# Mutating a nanobody against a Flavobacterium glycosyltransferase

Our target was a glycosyltransferase family 9 protein from Flavobacterium.

Target sequence: MKILIIQQKRIGDVLTSSILANSLKDYYPNASIDYMCYANCVDVLKENKAISNIIVLEQNVRKNYLSLFKFIFKIRSQKYDVVIDAYSKLETNLITLFSGAKYKISYD

Starting nanobody, numbered sequentially rather than by an antibody scheme: QVKLQQSGGGLVQPGGSLRLSCAASESRLLPLLTGWYRQAPGNQRELVATIALDGRIKYADSVKGRFTISRDNAKNTVYLQMNNLEPGDTAVYYCNLKALTRGLGIANYWGQGTQVTVSS

Predicted complex (target, then binder):
């Protein structure tokens, strides 16, 4: 099972939501859990062994529809089973909607 | 607030069948693990069956091959089909839901309990 967590707010919110990855590993030890955030949050997440990959959401997806479109297809190609959008902004709602995941949820 | 509404149960003869249901009141939950537990008088509550989000199922050894857990995601309902019931299956059956909350924590919800009695 392949899970994507999306959280973009402040670094404190990223730390708090990164604990979710650890909790999900307790329920799904064989799951691959990827975490999407802006570049400034990568260092916070580096040491969390429950996170398989950190996916950087580039700021240009907010300004350029072609960049957003390319990023949406990048995420769709990963074939996530579950997408948890804890940021719930337009760009992340679209990424979640078009992800192809069987389970999709957004927390606004 | 999430509420788990249980239905089914009752009195049945040995060898009989019952189907338990448990419906969640809120549809915007991510159900990480859903299951059935039972408690006979004087005993601790014990696991009967669980179903994970990815469809992995676990059964207690004592019910394996006789009980079937299933889930209908459209109805937010979990079922326990209990076949070939034995007097030792007599207990109060509780449904349990472990779900992701808005605080990105995991909350644990319990149903009200349903009596199952297997007696001649």
């Amino acid at each position: 099972m392949k899970i994507l967590i999306i959280q973009q707010k402040r670094i404190g919110d990223v730390l708090t939501s990164s604990i979710l990855a650890n909790s999900l590993k307790d329920y799904y030890p064989n799951a691959s859990i990827d975490y999407m955030c802006y570049a400034n949050c990568v260092d916070v997440l580096k040491e969390n062994k429950a996170i398989s990959n950190i996916i950087v959401l580039e700021q240009n997806v907010r300004k350029n529809y072609l960049s957003l479109f390319k990023f949406i297809f990048k995420i769709r190609s990963q074939k996530y089973d579950v997408v948890i959008d804890a940021y719930s902004k337009l760009e992340t709602n679209l990424i979640t909607l078009f992800s192809g995941a069987k389970y999709k949820i957004s927390y606004d | 607030q999430v509420k788990l509404q249980q239905s089914g149960g009752g009195l049945v003869q040995p060898g009989g069948s019952l189907r338990l249901s448990c419906a969640a009141s809120e549809s915007r939950l991510l159900p990480l693990l859903t299951g059935w537990y039972r408690q006979a008088p004087g005993n601790q509550r014990e696991l009967v069956a669980t179903i994970a989000l990815d469809g992995r199922i676990k059964y207690a050894d004592s019910v394996k091959g006789r009980f079937t857990i299933s889930r209908d995601n459209a109805k937010n309902t979990v079922y326990l089909q209990m076949n070939n019931l034995e007097p030792g299956d007599t207990a109060v059956y509780y449904c349990n839901l472990k779900a992701l909350t808005r605080g990105l924590g995991i909350a644990n919800y319990w149903g009200q309990g349903t009596q199952v009695t297997v007696s001649s």

Every structure here, and the effect of every mutation, was predicted by computer rather than measured.

## Design 1

We began with arginine in place of the binder's Leu32, in CDR1, and glycine in place of Thr101, in CDR3. Leu32 had rested against target Leu24, Tyr27 and Tyr28; Thr101 had grazed target Tyr107. This binder was predicted to engage far less tightly than the original. No reliable pose emerged, but a charge probably suited that hydrophobic patch poorly.

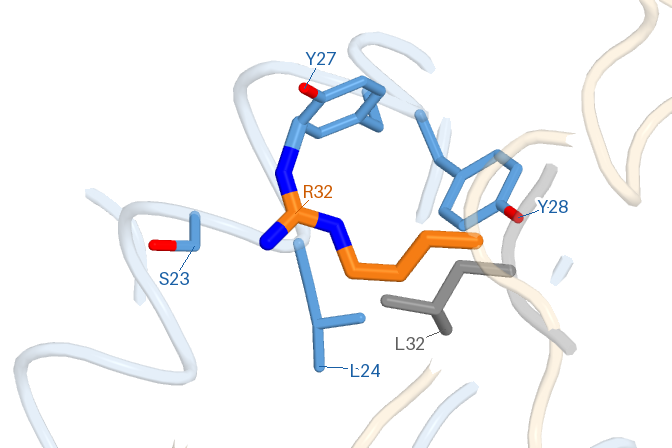
Arginine in place of Leu32, with the old side chain gray, the new one orange, and target Leu24, Tyr27 and Tyr28 blue. The close-ups each come from a single predicted structure, whose polar contacts are dashed; some don't hold up in repeat predictions, and the text doesn't count them.

## Design 2

Next came valine in place of that same Leu32, and leucine in place of CDR3's Ile106, which had touched target Ser23 and Tyr27. Predicted affinity held about steady, so the original stayed. Both replacements preserved the old contacts, suggesting that similar hydrophobic side chains could do the same jobs.

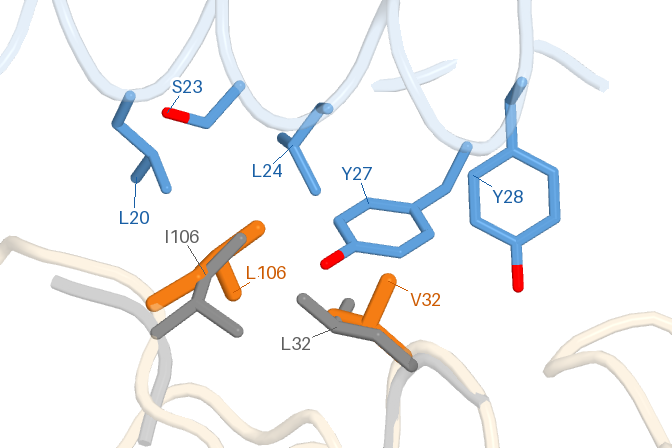
Valine in place of Leu32 and leucine in place of Ile106, near target Leu20, Ser23, Leu24, Tyr27 and Tyr28.

## Design 3

Here we had glutamate in place of Pro31 and serine in place of Thr101, residues that had only brushed target Tyr28 and Tyr107, respectively. The prediction placed this roughly level with the original, which we kept. Both new residues stayed peripheral, perhaps explaining their small effect.

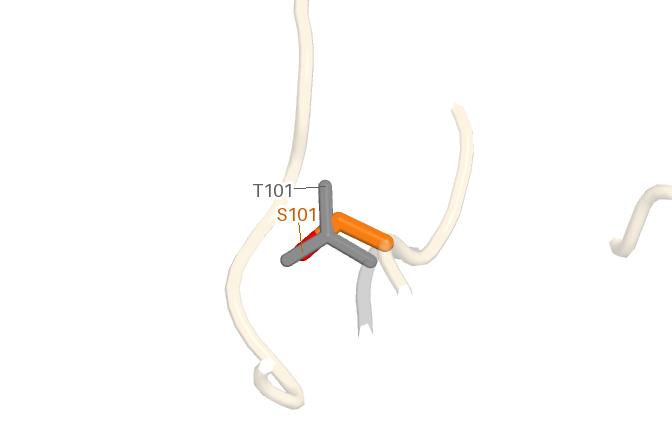
Serine in place of Thr101, with no target residue close enough to draw.

## Design 4

What about glycine in place of the peripheral Thr101, with aspartate in place of Ile106, beside target Ser23 and Tyr27? According to the model, this likely had little effect on binding, and neither mutation was kept. Neither new residue held a steady contact, so the packing of Ile106 appeared dispensable.

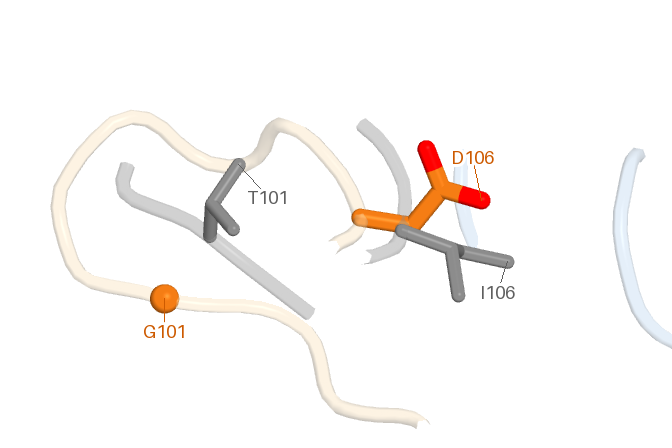
Aspartate in place of Ile106 and glycine in place of Thr101, with the old binder overlaid on the new pose.

## Design 5

This design put proline in place of CDR2's Leu53 and valine in place of Thr101. Leu53 had leaned on target Tyr28 and Tyr103, its backbone hydrogen-bonding to the former. The pair hurt predicted binding badly, leaving no trustworthy pose. Proline restricts the backbone and lacks an amide hydrogen, so it may have disrupted that bond.

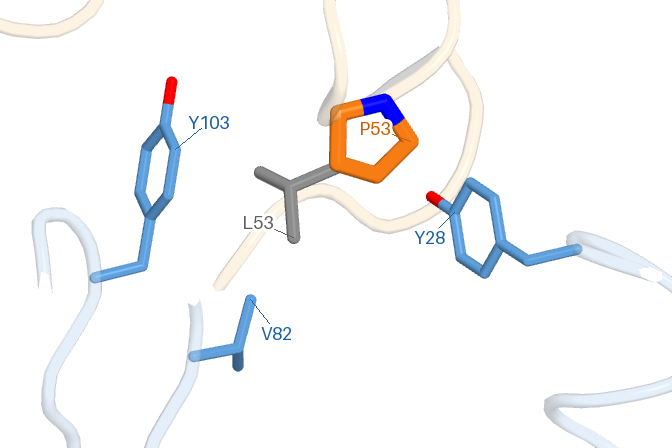
Proline in place of Leu53, overlaid on the earlier pose, near target Tyr28, Val82 and Tyr103.

## Design 6

Back in CDR1, we had serine in place of Arg28, which had skimmed target Ile105, and glycine in place of Leu33, which had lain against target Tyr27. The modelled grip was far looser, and the pose uncertain. Glycine may have removed packing and slackened the loop, though serine could also have been responsible.

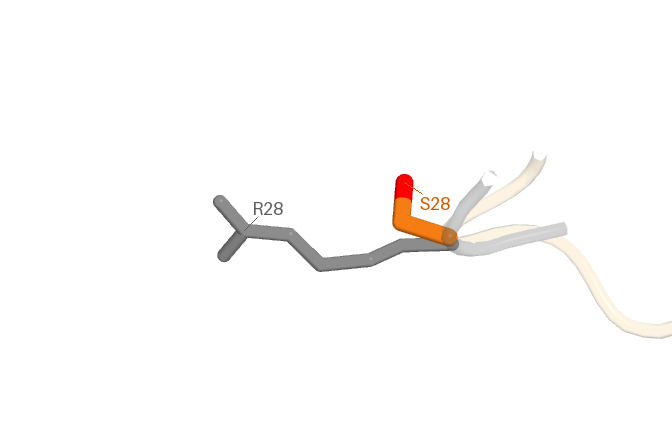
Serine in place of the binder's Arg28, with no target residue nearby.

## Design 7

Then came isoleucine in place of CDR1's Leu30, which had contacted target Ile84 and Tyr103, and tyrosine in place of CDR2's Ala52, which had scarcely reached target Tyr28. This binder was predicted to engage more tightly, and became the best design so far.

Ile30 now sat against target Tyr103 and Ile105, and Tyr52 against target Tyr28. The binder's Pro31 also settled onto target Tyr103. The aromatic ring plausibly supplied surface that alanine lacked, although the two mutations were never separated.

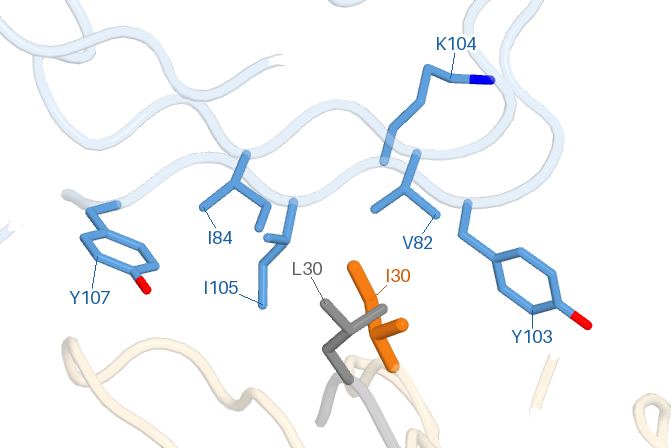
Isoleucine in place of Leu30, near target Ile84, Tyr103 and Ile105.

## Design 8

On that new background came arginine in place of Leu32, then touching target Leu24 and Tyr28, and methionine in place of Asp54, at the edge of target Tyr28. Predicted affinity fell sharply, with no dependable pose. Arginine at position 32 had now accompanied two large losses, making it the likelier cause.

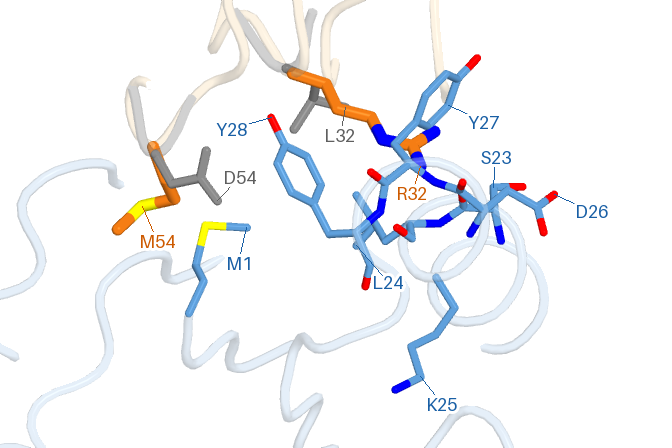
Methionine in place of Asp54 and arginine in place of Leu32, overlaid on the earlier pose, near target Met1, Leu24 and Tyr28.

## Design 9

Next we had tryptophan in place of Ile30, beside target Tyr103 and Ile105, and arginine in place of Tyr52, beside target Tyr28. The prediction put this far below the best design so far. Arg52 still reached target Tyr28, but Trp30 and Pro31 no longer packed against target Tyr103. Tryptophan may have been too bulky, though arginine could have contributed.

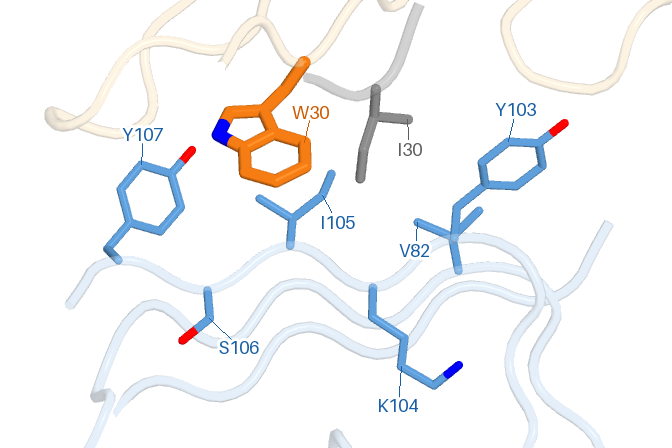
Tryptophan in place of Ile30, near target Tyr103, Ile105 and Tyr107.

## Design 10

This design restored leucine in place of Ile30, by target Tyr103 and Ile105, and put proline in place of CDR3's Arg102, which had formed a salt bridge with target Asp108. The model suggested little change in binding, and neither mutation was adopted. Leu30 regained target Ile84 and Pro102 met target Tyr107, so new packing perhaps offset the lost bridge.

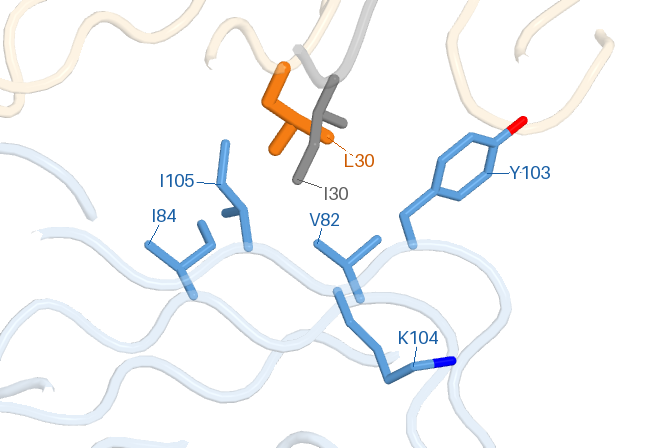
Leucine in place of Ile30, near target Ile84, Tyr103 and Ile105.

## Design 11

Then we had glycine in place of Leu32, the partner of target Leu24 and Tyr28, and leucine in place of Gly103, whose backbone had hydrogen-bonded to target Tyr107. The change hurt predicted binding severely. Without a credible pose, we could only suspect that removing the leucine at position 32 left its hydrophobic patch uncovered.

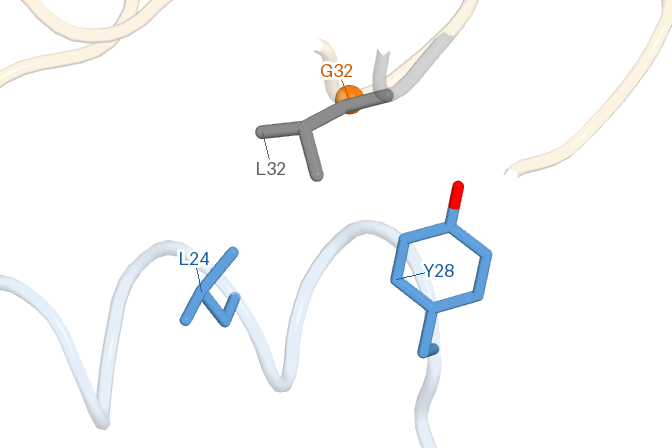
Glycine in place of Leu32, near target Leu24 and Tyr28.

## Design 12

What about leucine in place of Arg28, on the fringe of target Ile105, and valine in place of Leu33, against target Tyr27? The computed grip was about the same, so design 7 stayed. Leu28 remained marginal and Val33 still met target Tyr27, where a smaller side chain apparently sufficed.

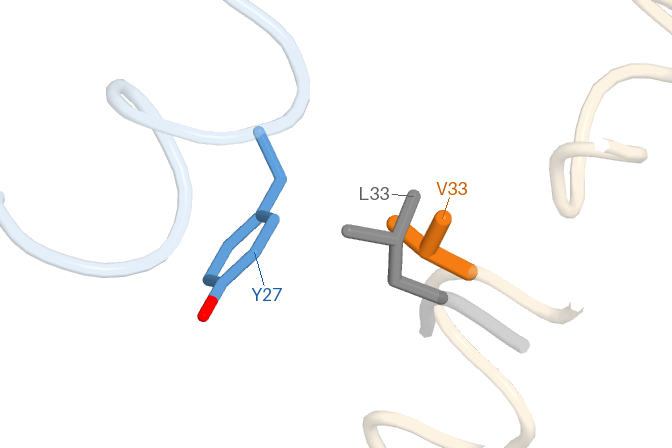
Valine in place of Leu33, beside target Tyr27.

## Design 13

Here came glutamate in place of Leu32, against target Leu24 and Tyr28, and serine in place of CDR3's Gly105, which had brushed target Leu20 and Tyr107. This binder was predicted to engage far less tightly. Ser105 made no lasting contact. Glu32 kept the backbone hydrogen bond to target Tyr28 but lost the packing, suggesting that the bond alone was not enough. Arg102 also lost its salt bridge.

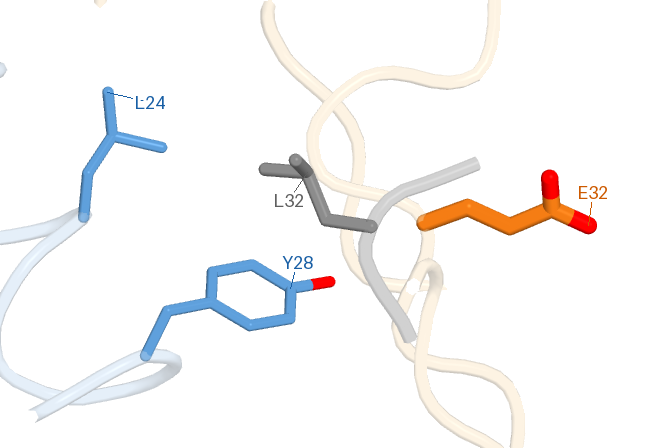
Glutamate in place of Leu32, near target Leu24 and Tyr28.

## Design 14

In CDR2, we had threonine in place of Asp54 and lysine in place of Arg56. Both had lightly touched target Tyr28, and Arg56 also target Tyr27. Predicted affinity fell. Thr54 reached target Met1, Lys56 held no steady contact, and Gly103 lost its hydrogen bond, but none of this clearly explained the drop.

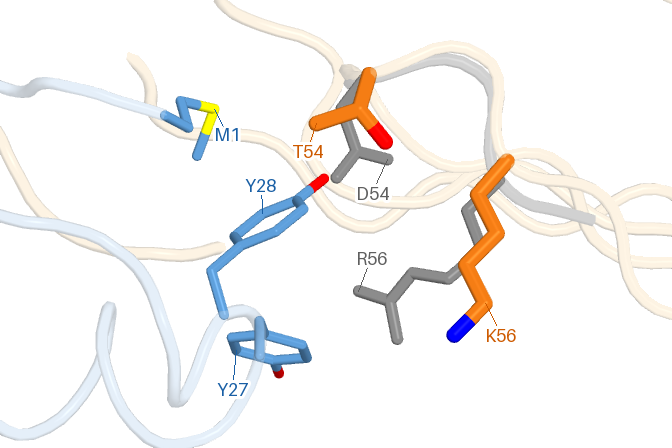
Threonine in place of Asp54 and lysine in place of Arg56, near target Met1, Tyr27 and Tyr28.

## Design 15

Next came asparagine in place of Arg28, which had grazed target Ile105, and aspartate in place of Gly105, which had grazed target Leu20 and Tyr107. The prediction placed this above the best design so far, and both mutations were carried forward.

Asn28 remained marginal, and Asp105 had no stable partner. Elsewhere, however, Arg102 gained packing against target Asp108, and Leu104 against target Ile84 and Ala86. The benefit may therefore have been indirect, through the way CDR3 sat.

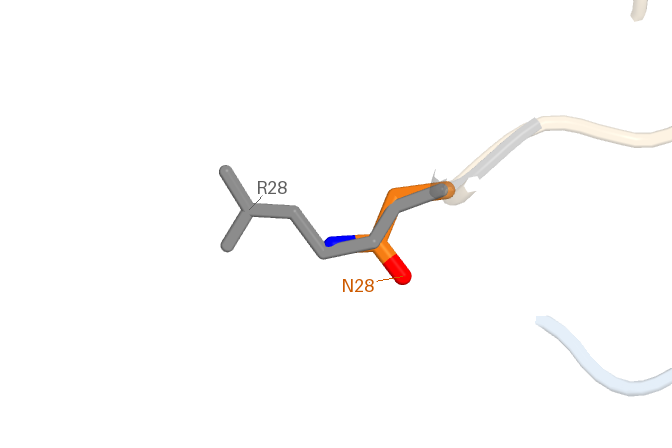
Asparagine in place of the binder's Arg28, with no target residue nearby.

## Design 16

We then had serine in place of the peripheral Asn28, and histidine in place of CDR3's Leu104, which had nestled against target Ile84, Ala86 and Tyr107. According to the model, this likely weakened binding greatly. His104 lost target Ile84, so a polar ring perhaps fitted this hydrophobic spot poorly. Ser28 hardly touched the target, but it had also appeared in design 6, so we could not rule it out.

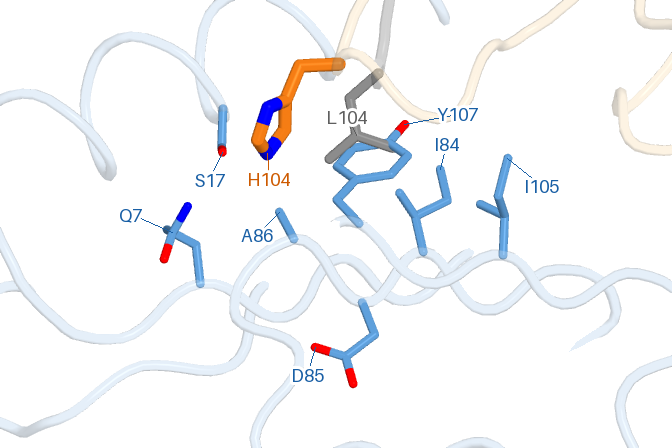
Histidine in place of Leu104, near target Ile84, Ala86 and Tyr107.

## Design 17

This design put glutamine in place of Leu33, beside target Tyr27, and aspartate in place of the binder's Asn108, which had lacked any steady contact. The change was about neutral for predicted binding and was not kept. The new aspartate stayed unengaged, while Gln33 still lay against target Tyr27, suggesting that this contact tolerated polarity.

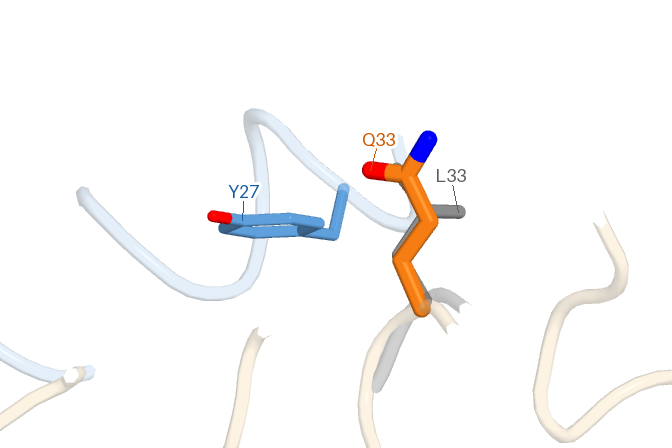
Glutamine in place of Leu33, beside target Tyr27.

## Design 18

What about leucine in place of both Ile30, against target Tyr103 and Ile105, and Thr101, by then just brushing target Ile105? The predicted grip was looser. Leu30 met target Val82, Ile84 and Tyr103, and the Leu101 backbone bonded to target Tyr107, but Pro31, Leu32 and Arg102 each lost packing. Since Leu30 had been tolerated in design 10, Leu101 or the combination seemed the likelier cause.

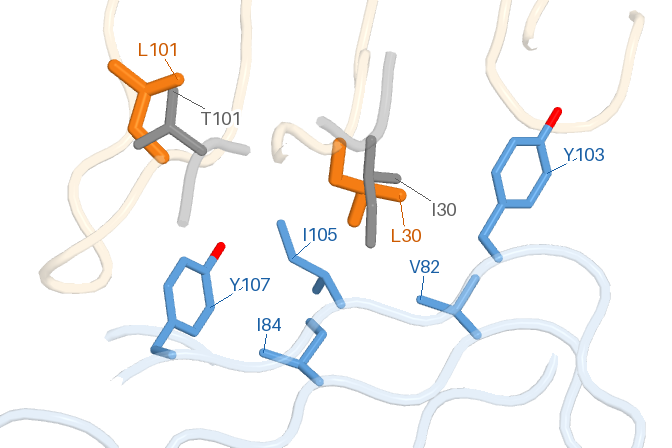
Leucine in place of both Ile30 and Thr101, near target Ile84, Tyr103, Ile105 and Tyr107.

## Design 19

Then came phenylalanine in place of CDR1's Leu29 and arginine in place of CDR3's Gly103, which had skimmed target Ile105 and Tyr107, respectively. This binder was predicted to engage more tightly than the best design so far, and both mutations were kept. Both new residues made only glancing contact, and Leu32 lost its packing against target Tyr28, so the contacts did not explain the gain.

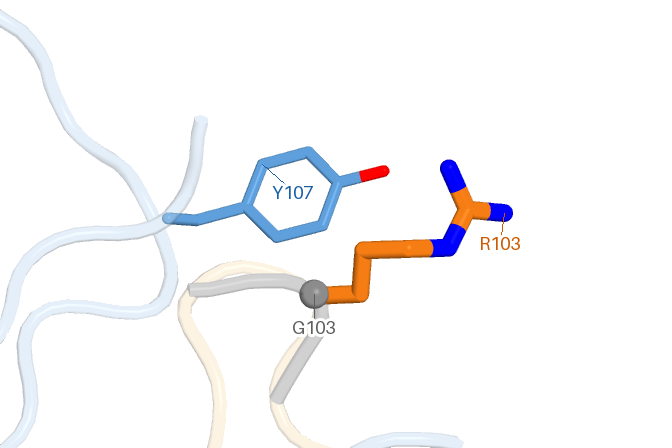
Arginine in place of Gly103, beside target Tyr107.

## What the predictions favored

Design 19 was the best overall, with predicted binding far better than the original's. It carried Asn28, Phe29, Ile30, Tyr52, Arg103 and Asp105.

Final sequence: QVKLQQSGGGLVQPGGSLRLSCAASESNFIPLLTGWYRQAPGNQRELVATIYLDGRIKYADSVKGRFTISRDNAKNTVYLQMNNLEPGDTAVYYCNLKALTRRLDIANYWGQGTQVTVSS

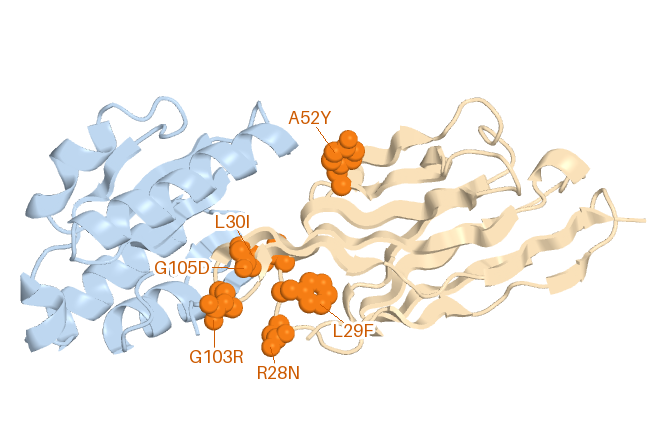
The final complex, with the target pale blue, the binder pale orange and the mutated side chains as orange spheres.

So what did this target want? The predictions favored a largely hydrophobic surface spread across all three loops. In CDR1, that meant isoleucine or leucine at position 30 against target Tyr103, and leucine or valine at 32 against target Leu24. Position 33, against target Tyr27, accepted leucine, valine or glutamine. In CDR2, they favored Tyr52 and Leu53 around target Tyr28, which also hydrogen-bonded to the binder's backbone at 32 and 53.

In CDR3, Leu100 and Leu104 covered target Ile84 and its surroundings. Arg102 paired with target Asp108, although that salt bridge appeared replaceable. Peripheral loop positions also mattered, since two gains came from mutations that made little direct contact.

As for what to avoid, the clearest warning was against charge or glycine at binder position 32. More tentatively, because mutations always came in pairs, the predictions disfavored serine at 28, tryptophan at 30, glycine at 33, arginine at 52, proline at 53 and histidine at 104.